# Designing a minibinder for a COQ10 START domain protein

A phenylalanine just before a glycine-proline turn is the landmark of this site, which spans two strands and a neighbouring helical stretch rich in leucine and alanine. The target is a coenzyme Q-binding protein COQ10 START domain-containing protein from Alphaproteobacteria, possibly one domain of it.

Target sequence: MDFPAFTAEQLFAMVADIEGYPAFMPGCVAARVLERRADGSWLVDNVFGFGPLRSRFRSTARFAAPEWLEIVSQDGPWRRFALRWSFTPEGAGCRVDAEVTVEFRSALLAALARTGLPAAEPRIVRAFEERARRLYAGPPEDTP

Starting binder, 79 residues: GEPRTVKVIFDKDTGKLRPIVSEGDVPFDDEDDDNIIVLVLRRDPKTGEFTLETNDPEVKKNYHEYKFMLYFLFQLYFN

The predicted pose of the binder on its target:
């Protein structure tokens, strides 16, 4: 998705604020950085929820500012979950890509997920766009 | 409201998954075929709590993960 009014640095900074995700990320109930390591990676404790159900897992965030960051987890309902954000300058603005990769522990889990996961990336990018407009857009809409 | 039941039949050999969604109770018909996994997710209309019934030992060991995934996928797929 293209953001003609925002730089890669601005959008990277927003996505790197992982503890802010509960305010806008679909399904995210809580996110807390447990440790900021010497190599620059962060250990994060996450809670996601849908309806009455909750899932808690830990992830590691790795950063290459302002070009990309990657969030990886291996202790949720998956063998490996990875969310990669990439920021490509385009003119005065930026193209943002969010890629979700999930490897499941069983063929049954993979079959269940193939039914429901194709729409996740657009939802994440749309939530991201709304957040960026709130953080970096100018004053509120015109007052009559 | 009406109780909702999601039954899933999964064939381990083909990788095919067949969901059955009903507003009434769906019987758990245990398949005596080693290659068939059956899951039945039921919502108690009085408490709103979900229960999962299955014939597969690995699903039983990971009961909460499978409950979470079925609920999530049912809401996304059928809502």
């Amino acid at each position: 998705m293209d953001f003609p009014a925002f730089t890669a640095e601005q959008l990277f900074a927003m996505v790197a604020d992982i503890e802010g995700y509960p305010a806008f990320m679909p399904g995210c109930v809580a996110a807390r950085v447990l440790e900021r390591r010497a190599d620059g990676s962060w250990l994060v404790d996450n809670v996601f929820g849908f309806g009455p159900l909750r899932s808690r897992f830990r992830s590691t965030a790795r950063f290459a500012a302002p070009e990309w960051l990657e969030i990886v987890s291996q202790d949720g309902p998956w063998r490996r979950f990875a969310l990669r954000w990439s920021f490509t300058p385009e003119g005065a603005g930026c193209r943002v890509d969010a890629e979700v990769t999930v490897e499941f522990r069983s063929a049954l889990l993979a079959a269940l997920a193939r039914t429901g996961l194709p729409a996740a990336e657009p939802r994440i990018v749309r939530a991201f766009e709304e957040r960026a407009r709130r953080l970096y857009a100018g004053p509120p809409e015109d007052t009559p | 409201g009406e109780p909702r039941t999601v039954k899933v039949i999964f064939d381990k050999d083909t990788g095919k998954l067949r969901p059955i969604v009903s507003e009434g109770d769906v019987p758990f018909d245990d398949e005596d075929d080693d290659n068939i996994i059956v899951l039945v997710l039921r919502r108690d209309p009085k408490t709103g709590e979900f229960t999962l019934e299955t014939n597969d030992p690995e699903v039983k060991k990971n009961y909460h993960e499978y409950k979470f995934m079925l609920y999530f996928l049912f809401q996304l797929y059928f809502n």

All structures and outcomes here come from computation, with nothing measured at the bench. Each variant is built from and compared with the working design, the best so far. Changes are always in the binder, and the residues they touch are the target's.

## Phenylalanine 10 to glutamate

Q: Phe10, on the binder's first strand, rests against target Ala107, Leu108 and Ala111. Does glutamate strengthen, weaken or preserve predicted binding?

A: Weakens, by this estimate. No reliable binding arrangement emerges, probably because a charge suits this nonpolar patch poorly.

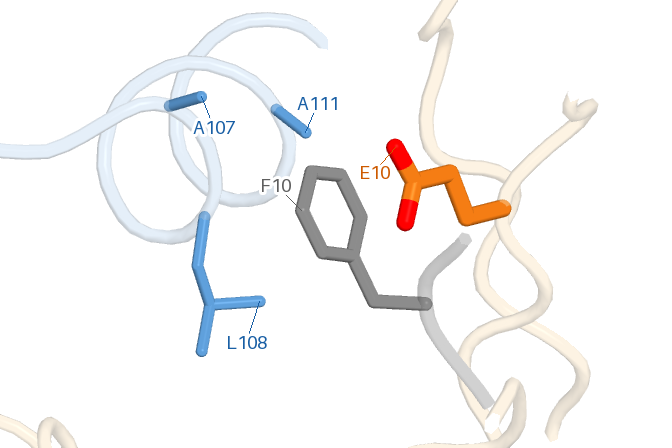
Phenylalanine 10 (old, gray) to glutamate (new, orange), overlaid on the earlier pose beside target Ala107, Leu108 and Ala111 (blue). These views use one predicted model apiece and draw its polar contacts as dashes; the text goes by what most predictions agree on, which may be fewer bonds.

## Phenylalanine 68 to tyrosine

Q: Phe68, on the binder's second helix, contacts target Phe50, Leu53, Arg54 and Ser55. Does tyrosine give the target a stronger partner?

A: No, a weaker one is predicted, with uncertain placement. The added hydroxyl may lack room or a hydrogen-bonding partner.

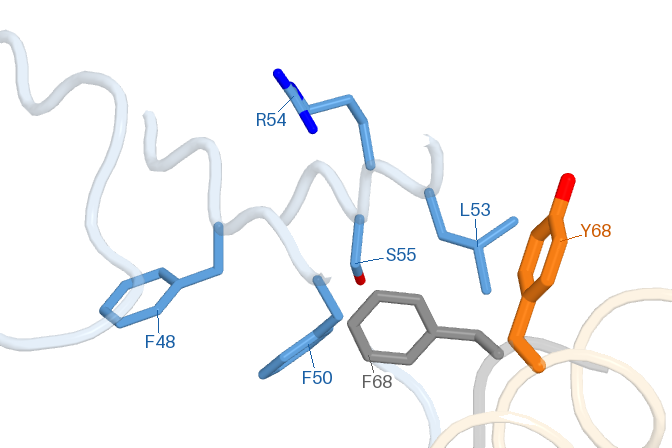
Phenylalanine 68 to tyrosine, with target Phe48, Phe50 and Leu53.

## Lysine 67 to histidine, leucine 76 to methionine

Q: On the same helix, Lys67 grazes target Leu53 and Leu76 grazes Arg123. Does this variant hold on more tightly?

A: Seemingly yes, as modelled, and both changes carry forward. His67 settles against Leu53, while Met76 contacts Ala120 and Arg123. Arg123 also forms backbone hydrogen bonds with binder Met76 and Asn79. Methionine's flexible reach may help, but the two changes cannot be credited separately.

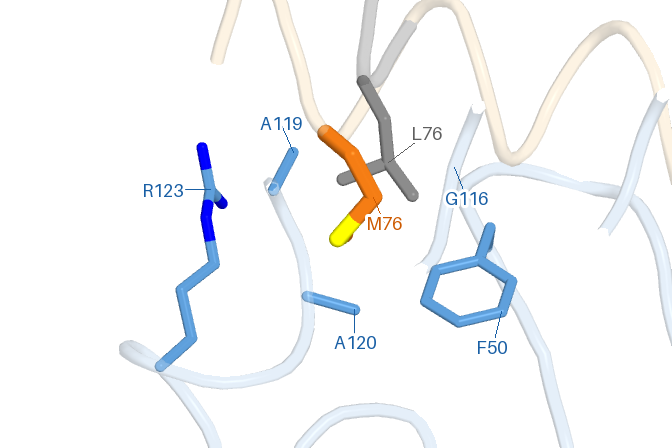
Leucine 76 to methionine, with target Ala119, Ala120 and Arg123.

## Methionine 69 to isoleucine, asparagine 79 to tyrosine

Q: Met69 touches target Phe104, Leu109, Leu112 and Ala113; terminal Asn79 has its backbone bond to Arg123. If built, would this variant beat the working design?

A: Probably not; it is predicted to fall short and has no dependable pose. Branched isoleucine may fit less easily than methionine, though the tyrosine could be responsible.

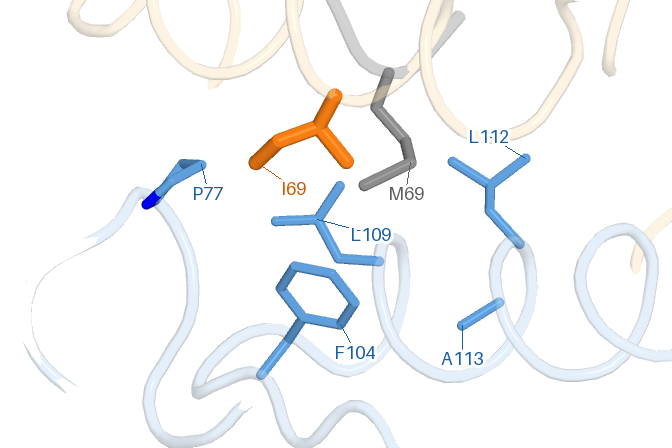
Methionine 69 to isoleucine, with target Phe104, Leu109 and Leu112.

## Methionine 69 to phenylalanine, leucine 73 to tryptophan

Q: Met69 and Leu73 share target Leu112, and Leu73 also touches Thr115. Would this variant outcompete the working design?

A: No, it is predicted to lose. Phe69 keeps methionine's partners and Trp73 hydrogen-bonds to Thr115, but binder Phe72 leaves Gly116 and Ala120. The added bulk may prop the helices apart.

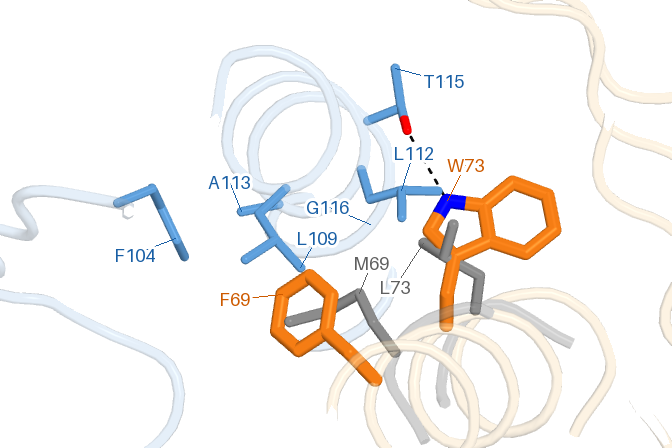
Methionine 69 to phenylalanine and leucine 73 to tryptophan, with target Leu112 and Thr115.

## Glutamate 65 to proline, tyrosine 71 to alanine

Q: Glu65 forms a salt bridge with target Arg105, and Tyr71 covers the turn from target Phe50 to Leu53. What do these changes do to estimated binding?

A: They strengthen it greatly, by this estimate, and both are kept. Pro65 meets Pro77 and Leu109, Ala71 retains only target Phe50, and binder His64 gains a hydrogen bond to Ser55. Proline may steady the helix's beginning, or alanine may relieve crowding; neither is tested alone.

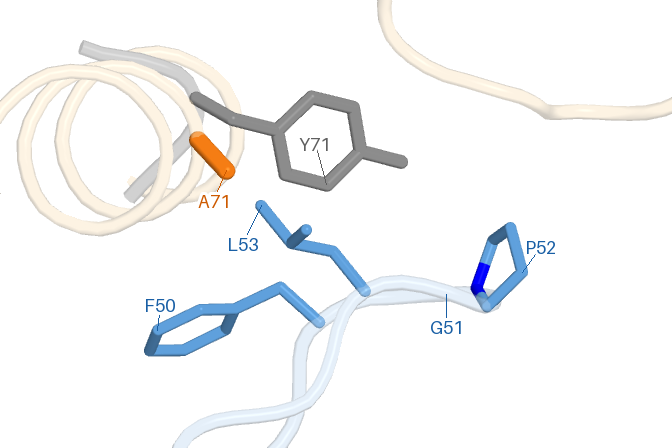
Tyrosine 71 to alanine, with target Phe50, Gly51, Pro52 and Leu53.

## Phenylalanine 68 to glycine

Q: Phe68 now reaches target Phe48 as well as Phe50 and Leu53 through Ser55. Does glycine make a stronger partner?

A: No, a far weaker one is predicted. Gly68 merely brushes Ser55, and binder His64 loses that residue. Removing the ring probably leaves a cavity and loosens the helix.

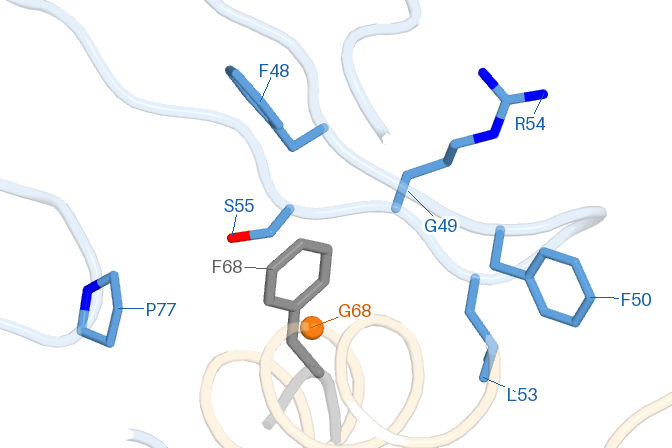
Phenylalanine 68 to glycine, with target Phe48, Phe50 and Ser55.

## Valine 8 to serine, phenylalanine 10 to isoleucine

Q: On the first strand, Val8 touches target Leu112, and Phe10 covers Ala107, Leu108 and Ala111. Does this variant grip more tightly?

A: Seemingly not; its predicted grip loosens sharply and its position becomes unclear. Both changes reduce nonpolar surface, so either could uncover the target helix.

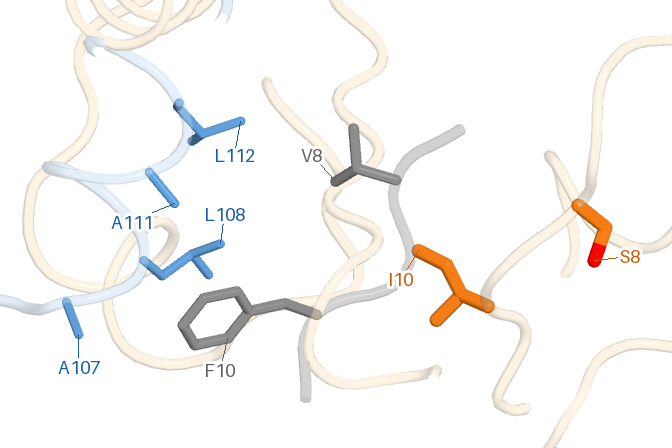
Valine 8 to serine and phenylalanine 10 to isoleucine, overlaid on the earlier pose beside target Leu108 and Leu112.

## Phenylalanine 68 to valine, asparagine 79 to arginine

Q: Phe68 lies across the target's strands, and Asn79 bonds to Arg123. Would this variant, once made, beat the working design?

A: Probably not; it is expected to fall far short. Val68 reaches only Ser55, and Arg79 finds no lasting partner. Valine seems too small, and arginine may be repelled by Arg123.

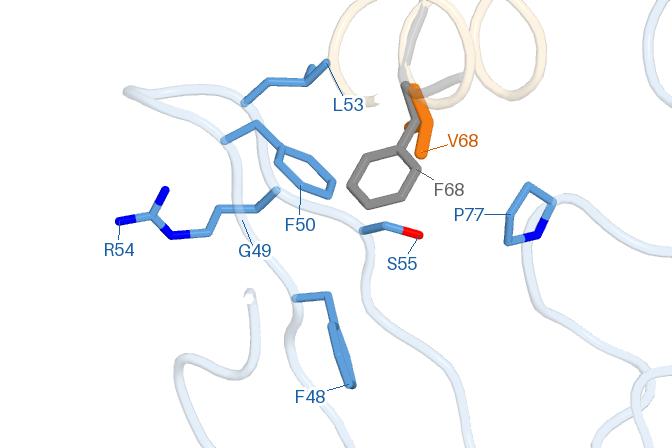
Phenylalanine 68 to valine, with target Phe48, Phe50 and Ser55.

## Leucine 39 to tyrosine

Q: Leu39, on the third strand, meets target Leu108. Would tyrosine outcompete it?

A: No, it is predicted to lose heavily, with no trustworthy pose. A large, polar-tipped ring may crowd Leu108 or disturb the binder's own core.

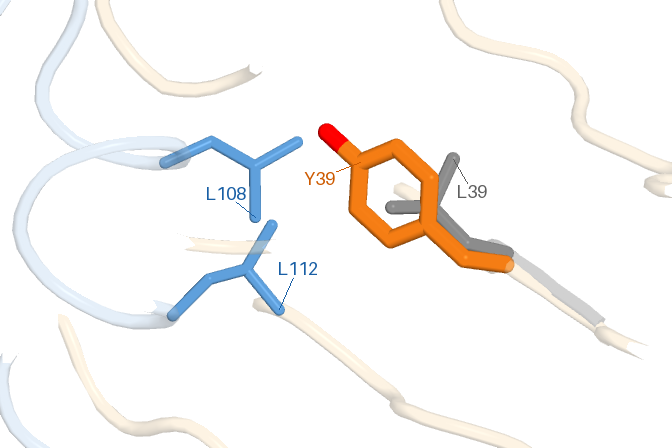
Leucine 39 to tyrosine, overlaid on the earlier pose beside target Leu108 and Leu112.

## Phenylalanine 50 to histidine

Q: The binder's own Phe50, on its fourth strand, touches target Leu53. Is histidine estimated to strengthen, weaken or preserve binding?

A: Strengthens, by this estimate, so it joins the working design. His50 contacts both Pro52 and Leu53, binder Ala71 gains Leu53, and binder His64 shifts its hydrogen bond from Ser55 to the Arg54 backbone. A smaller ring may let the turn nestle closer.

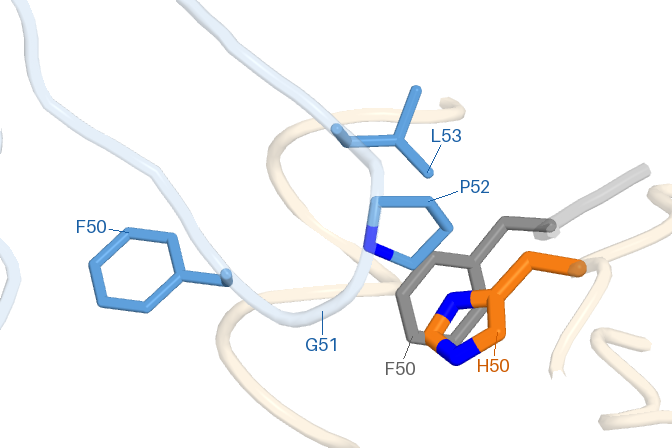
Binder phenylalanine 50 to histidine, with target Pro52 and Leu53.

## Phenylalanine 10 to valine, leucine 70 to lysine

Q: Phe10 covers target Ala107, Leu108 and Ala111, while helical Leu70 touches Leu112. Does this pair offer a stronger partner?

A: No, a much weaker one in the prediction, which cannot place it reliably. Valine may cover too little, and lysine may bury a charge.

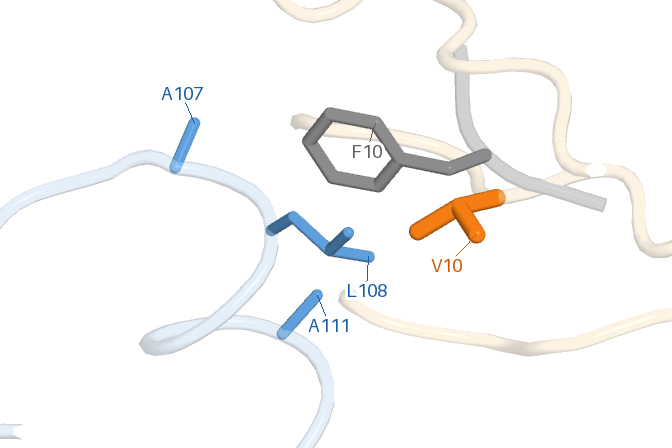
Phenylalanine 10 to valine, with target Ala107, Leu108 and Ala111.

## Isoleucine 37 to leucine, histidine 67 to arginine

Q: Ile37, on the third strand, contacts target Leu108, and His67 contacts Leu53. Is this variant's hold tighter?

A: Seemingly not; the computed hold is far looser. Leu37 only skims Leu108, while Arg67 keeps Leu53. Isoleucine's shape may matter, but these modest shifts hardly explain so large a drop.

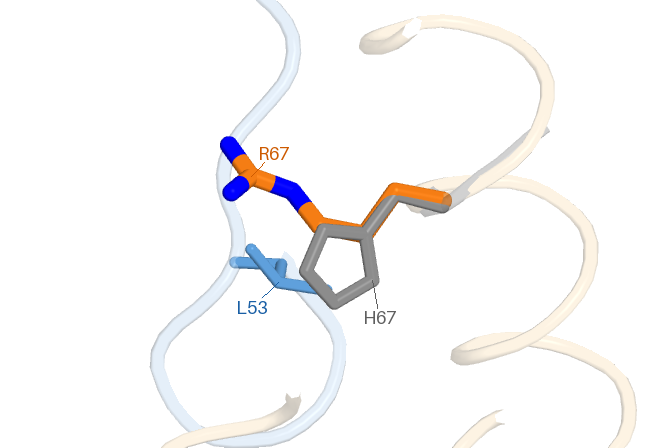
Histidine 67 to arginine, with target Leu53.

## Alanine 71 to lysine, phenylalanine 72 to tyrosine

Q: Ala71 sits against target Phe50 and Leu53, and Phe72 bridges target Phe50, Gly116 and Ala120. If built, would this variant bind better?

A: Probably not; it falls far short in the prediction, and its docking is uncertain. Either change could force a polar group into nonpolar surroundings.

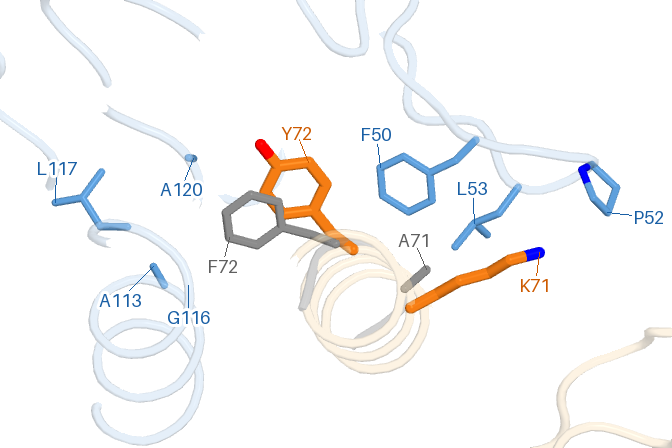
Alanine 71 to lysine and phenylalanine 72 to tyrosine, with target Phe50, Leu53 and Gly116.

## Methionine 76 to alanine

Q: Met76 lies along target Ala119, Ala120 and Arg123, with a backbone bond to the arginine. Would alanine outcompete it?

A: No, a heavy loss is predicted. Ala76 keeps both alanines but loses Arg123 entirely, suggesting that a long side chain secures this end of the helix.

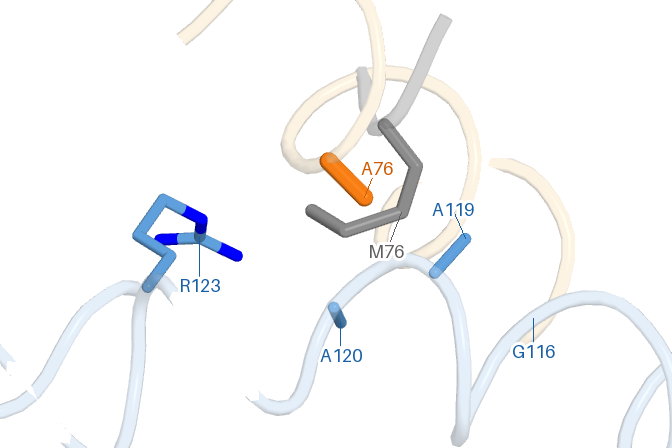
Methionine 76 to alanine, with target Ala119, Ala120 and Arg123.

## Isoleucine 37 to serine, phenylalanine 68 to tyrosine

Q: Ile37 touches target Leu108, and Phe68 spans the target's strands. How does estimated binding respond?

A: It weakens greatly, by this estimate, and no convincing pose appears. Tyrosine was already unfavorable alone, and serine may also strip nonpolar cover from Leu108.

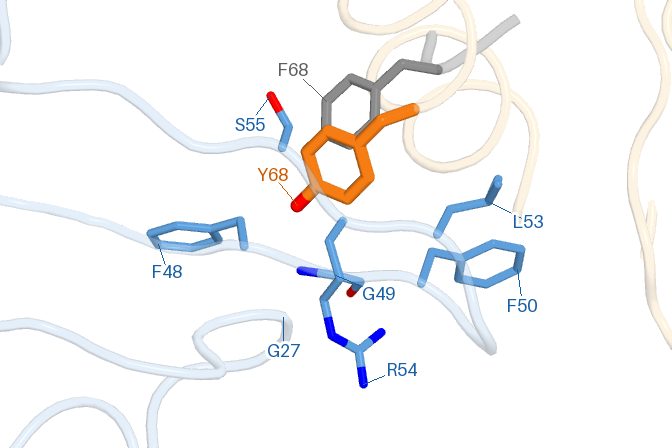
Phenylalanine 68 to tyrosine, with target Phe48, Phe50 and Leu53.

## Histidine 50 to glutamate, phenylalanine 68 to histidine

Q: His50 meets target Pro52 and Leu53, while Phe68 extends from target Phe48 to Ser55. Is this variant a stronger partner?

A: No, it is modelled as far weaker. Glu50 makes only glancing contact with the turn, and His68 keeps just target Phe50 and Ser55. Both replacements are probably too polar for this surface.

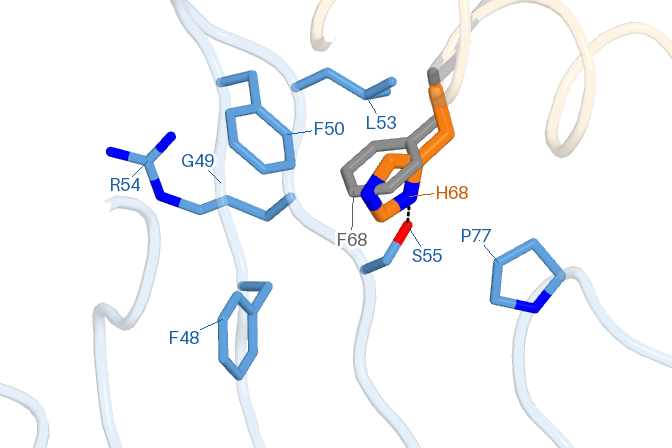
Phenylalanine 68 to histidine, with target Phe48, Phe50 and Ser55.

## Tyrosine 66 to alanine

Q: Tyr66, on the second helix, hydrogen-bonds to target Ser106 and leans on Leu108 and Leu109. Does alanine hold on more tightly?

A: Seemingly not; the predicted grip slackens greatly. Ala66 just brushes Leu109 and Leu112, the hydrogen bond disappears, and binder Val8 and Ile37 lose their target contacts. Tyrosine appears to brace this whole patch.

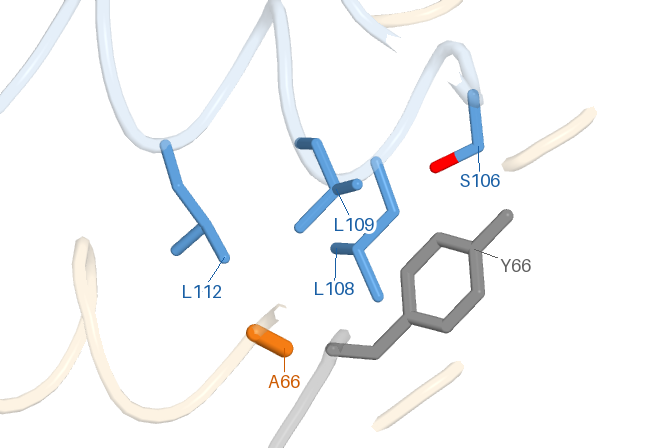
Tyrosine 66 to alanine, with target Ser106, Leu108 and Leu109.

## Histidine 64 to tryptophan, alanine 71 to phenylalanine

Q: His64 hydrogen-bonds to the backbone of target Arg54, and Ala71 touches target Phe50 and Leu53. Would this variant beat the working design if built?

A: Probably not; it is predicted to fall well short. Trp64 trades that bond for contact with Ser55 and Pro77. Phe71 covers the turn, but binder His50 loses Leu53 and binder Phe68 loses Phe48. Either larger ring may displace its neighbours.

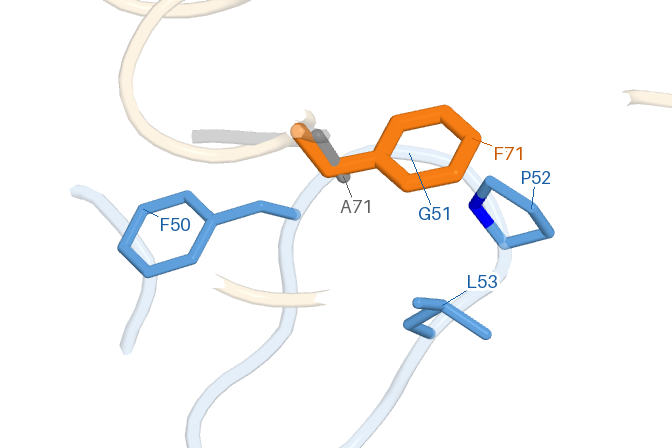
Alanine 71 to phenylalanine, with target Phe50, Gly51, Pro52 and Leu53.

## What this target wants from a binder

The best design carries His50, Pro65, His67, Ala71 and Met76. It is predicted to bind far better than the start, with a confidently modelled interface.

Final binder: GEPRTVKVIFDKDTGKLRPIVSEGDVPFDDEDDDNIIVLVLRRDPKTGEHTLETNDPEVKKNYHPYHFMLAFLFQMYFN

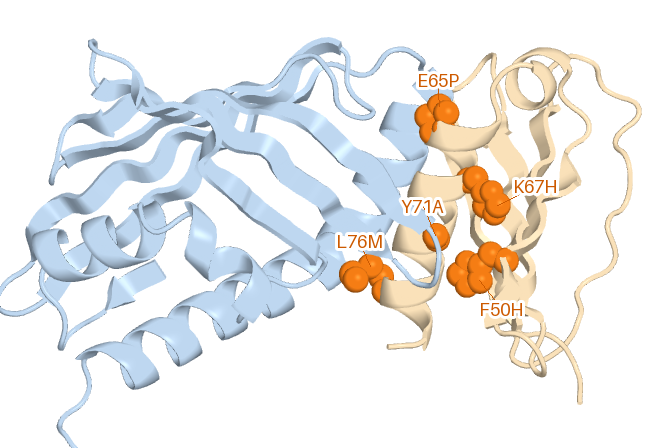
The final complex, with the target pale blue, the binder pale orange and the changed side chains as orange spheres.

The predictions favor nonpolar cover for target Leu108, Ala111 and Leu112. Single changes support binder Phe10, Leu39 and Tyr66, whose hydroxyl also reaches Ser106. Evidence for binder Val8, Ile37, Met69, Leu70, Phe72 and Leu73 comes only from paired changes.

Against the target's strands, they favor phenylalanine at binder position 68 and histidine at 50. Pro65, His67 and a small residue at 71 belong to the favored combination, though their separate contributions are unknown. Near target Arg123, they favor a long, flexible methionine at 76.

They disfavor charge on the nonpolar patch, an added hydroxyl at 68, trimming the anchors at 66, 68 or 76, and extra bulk at 39. Bulkier pairs along the second helix also fare worse, even when they add contacts.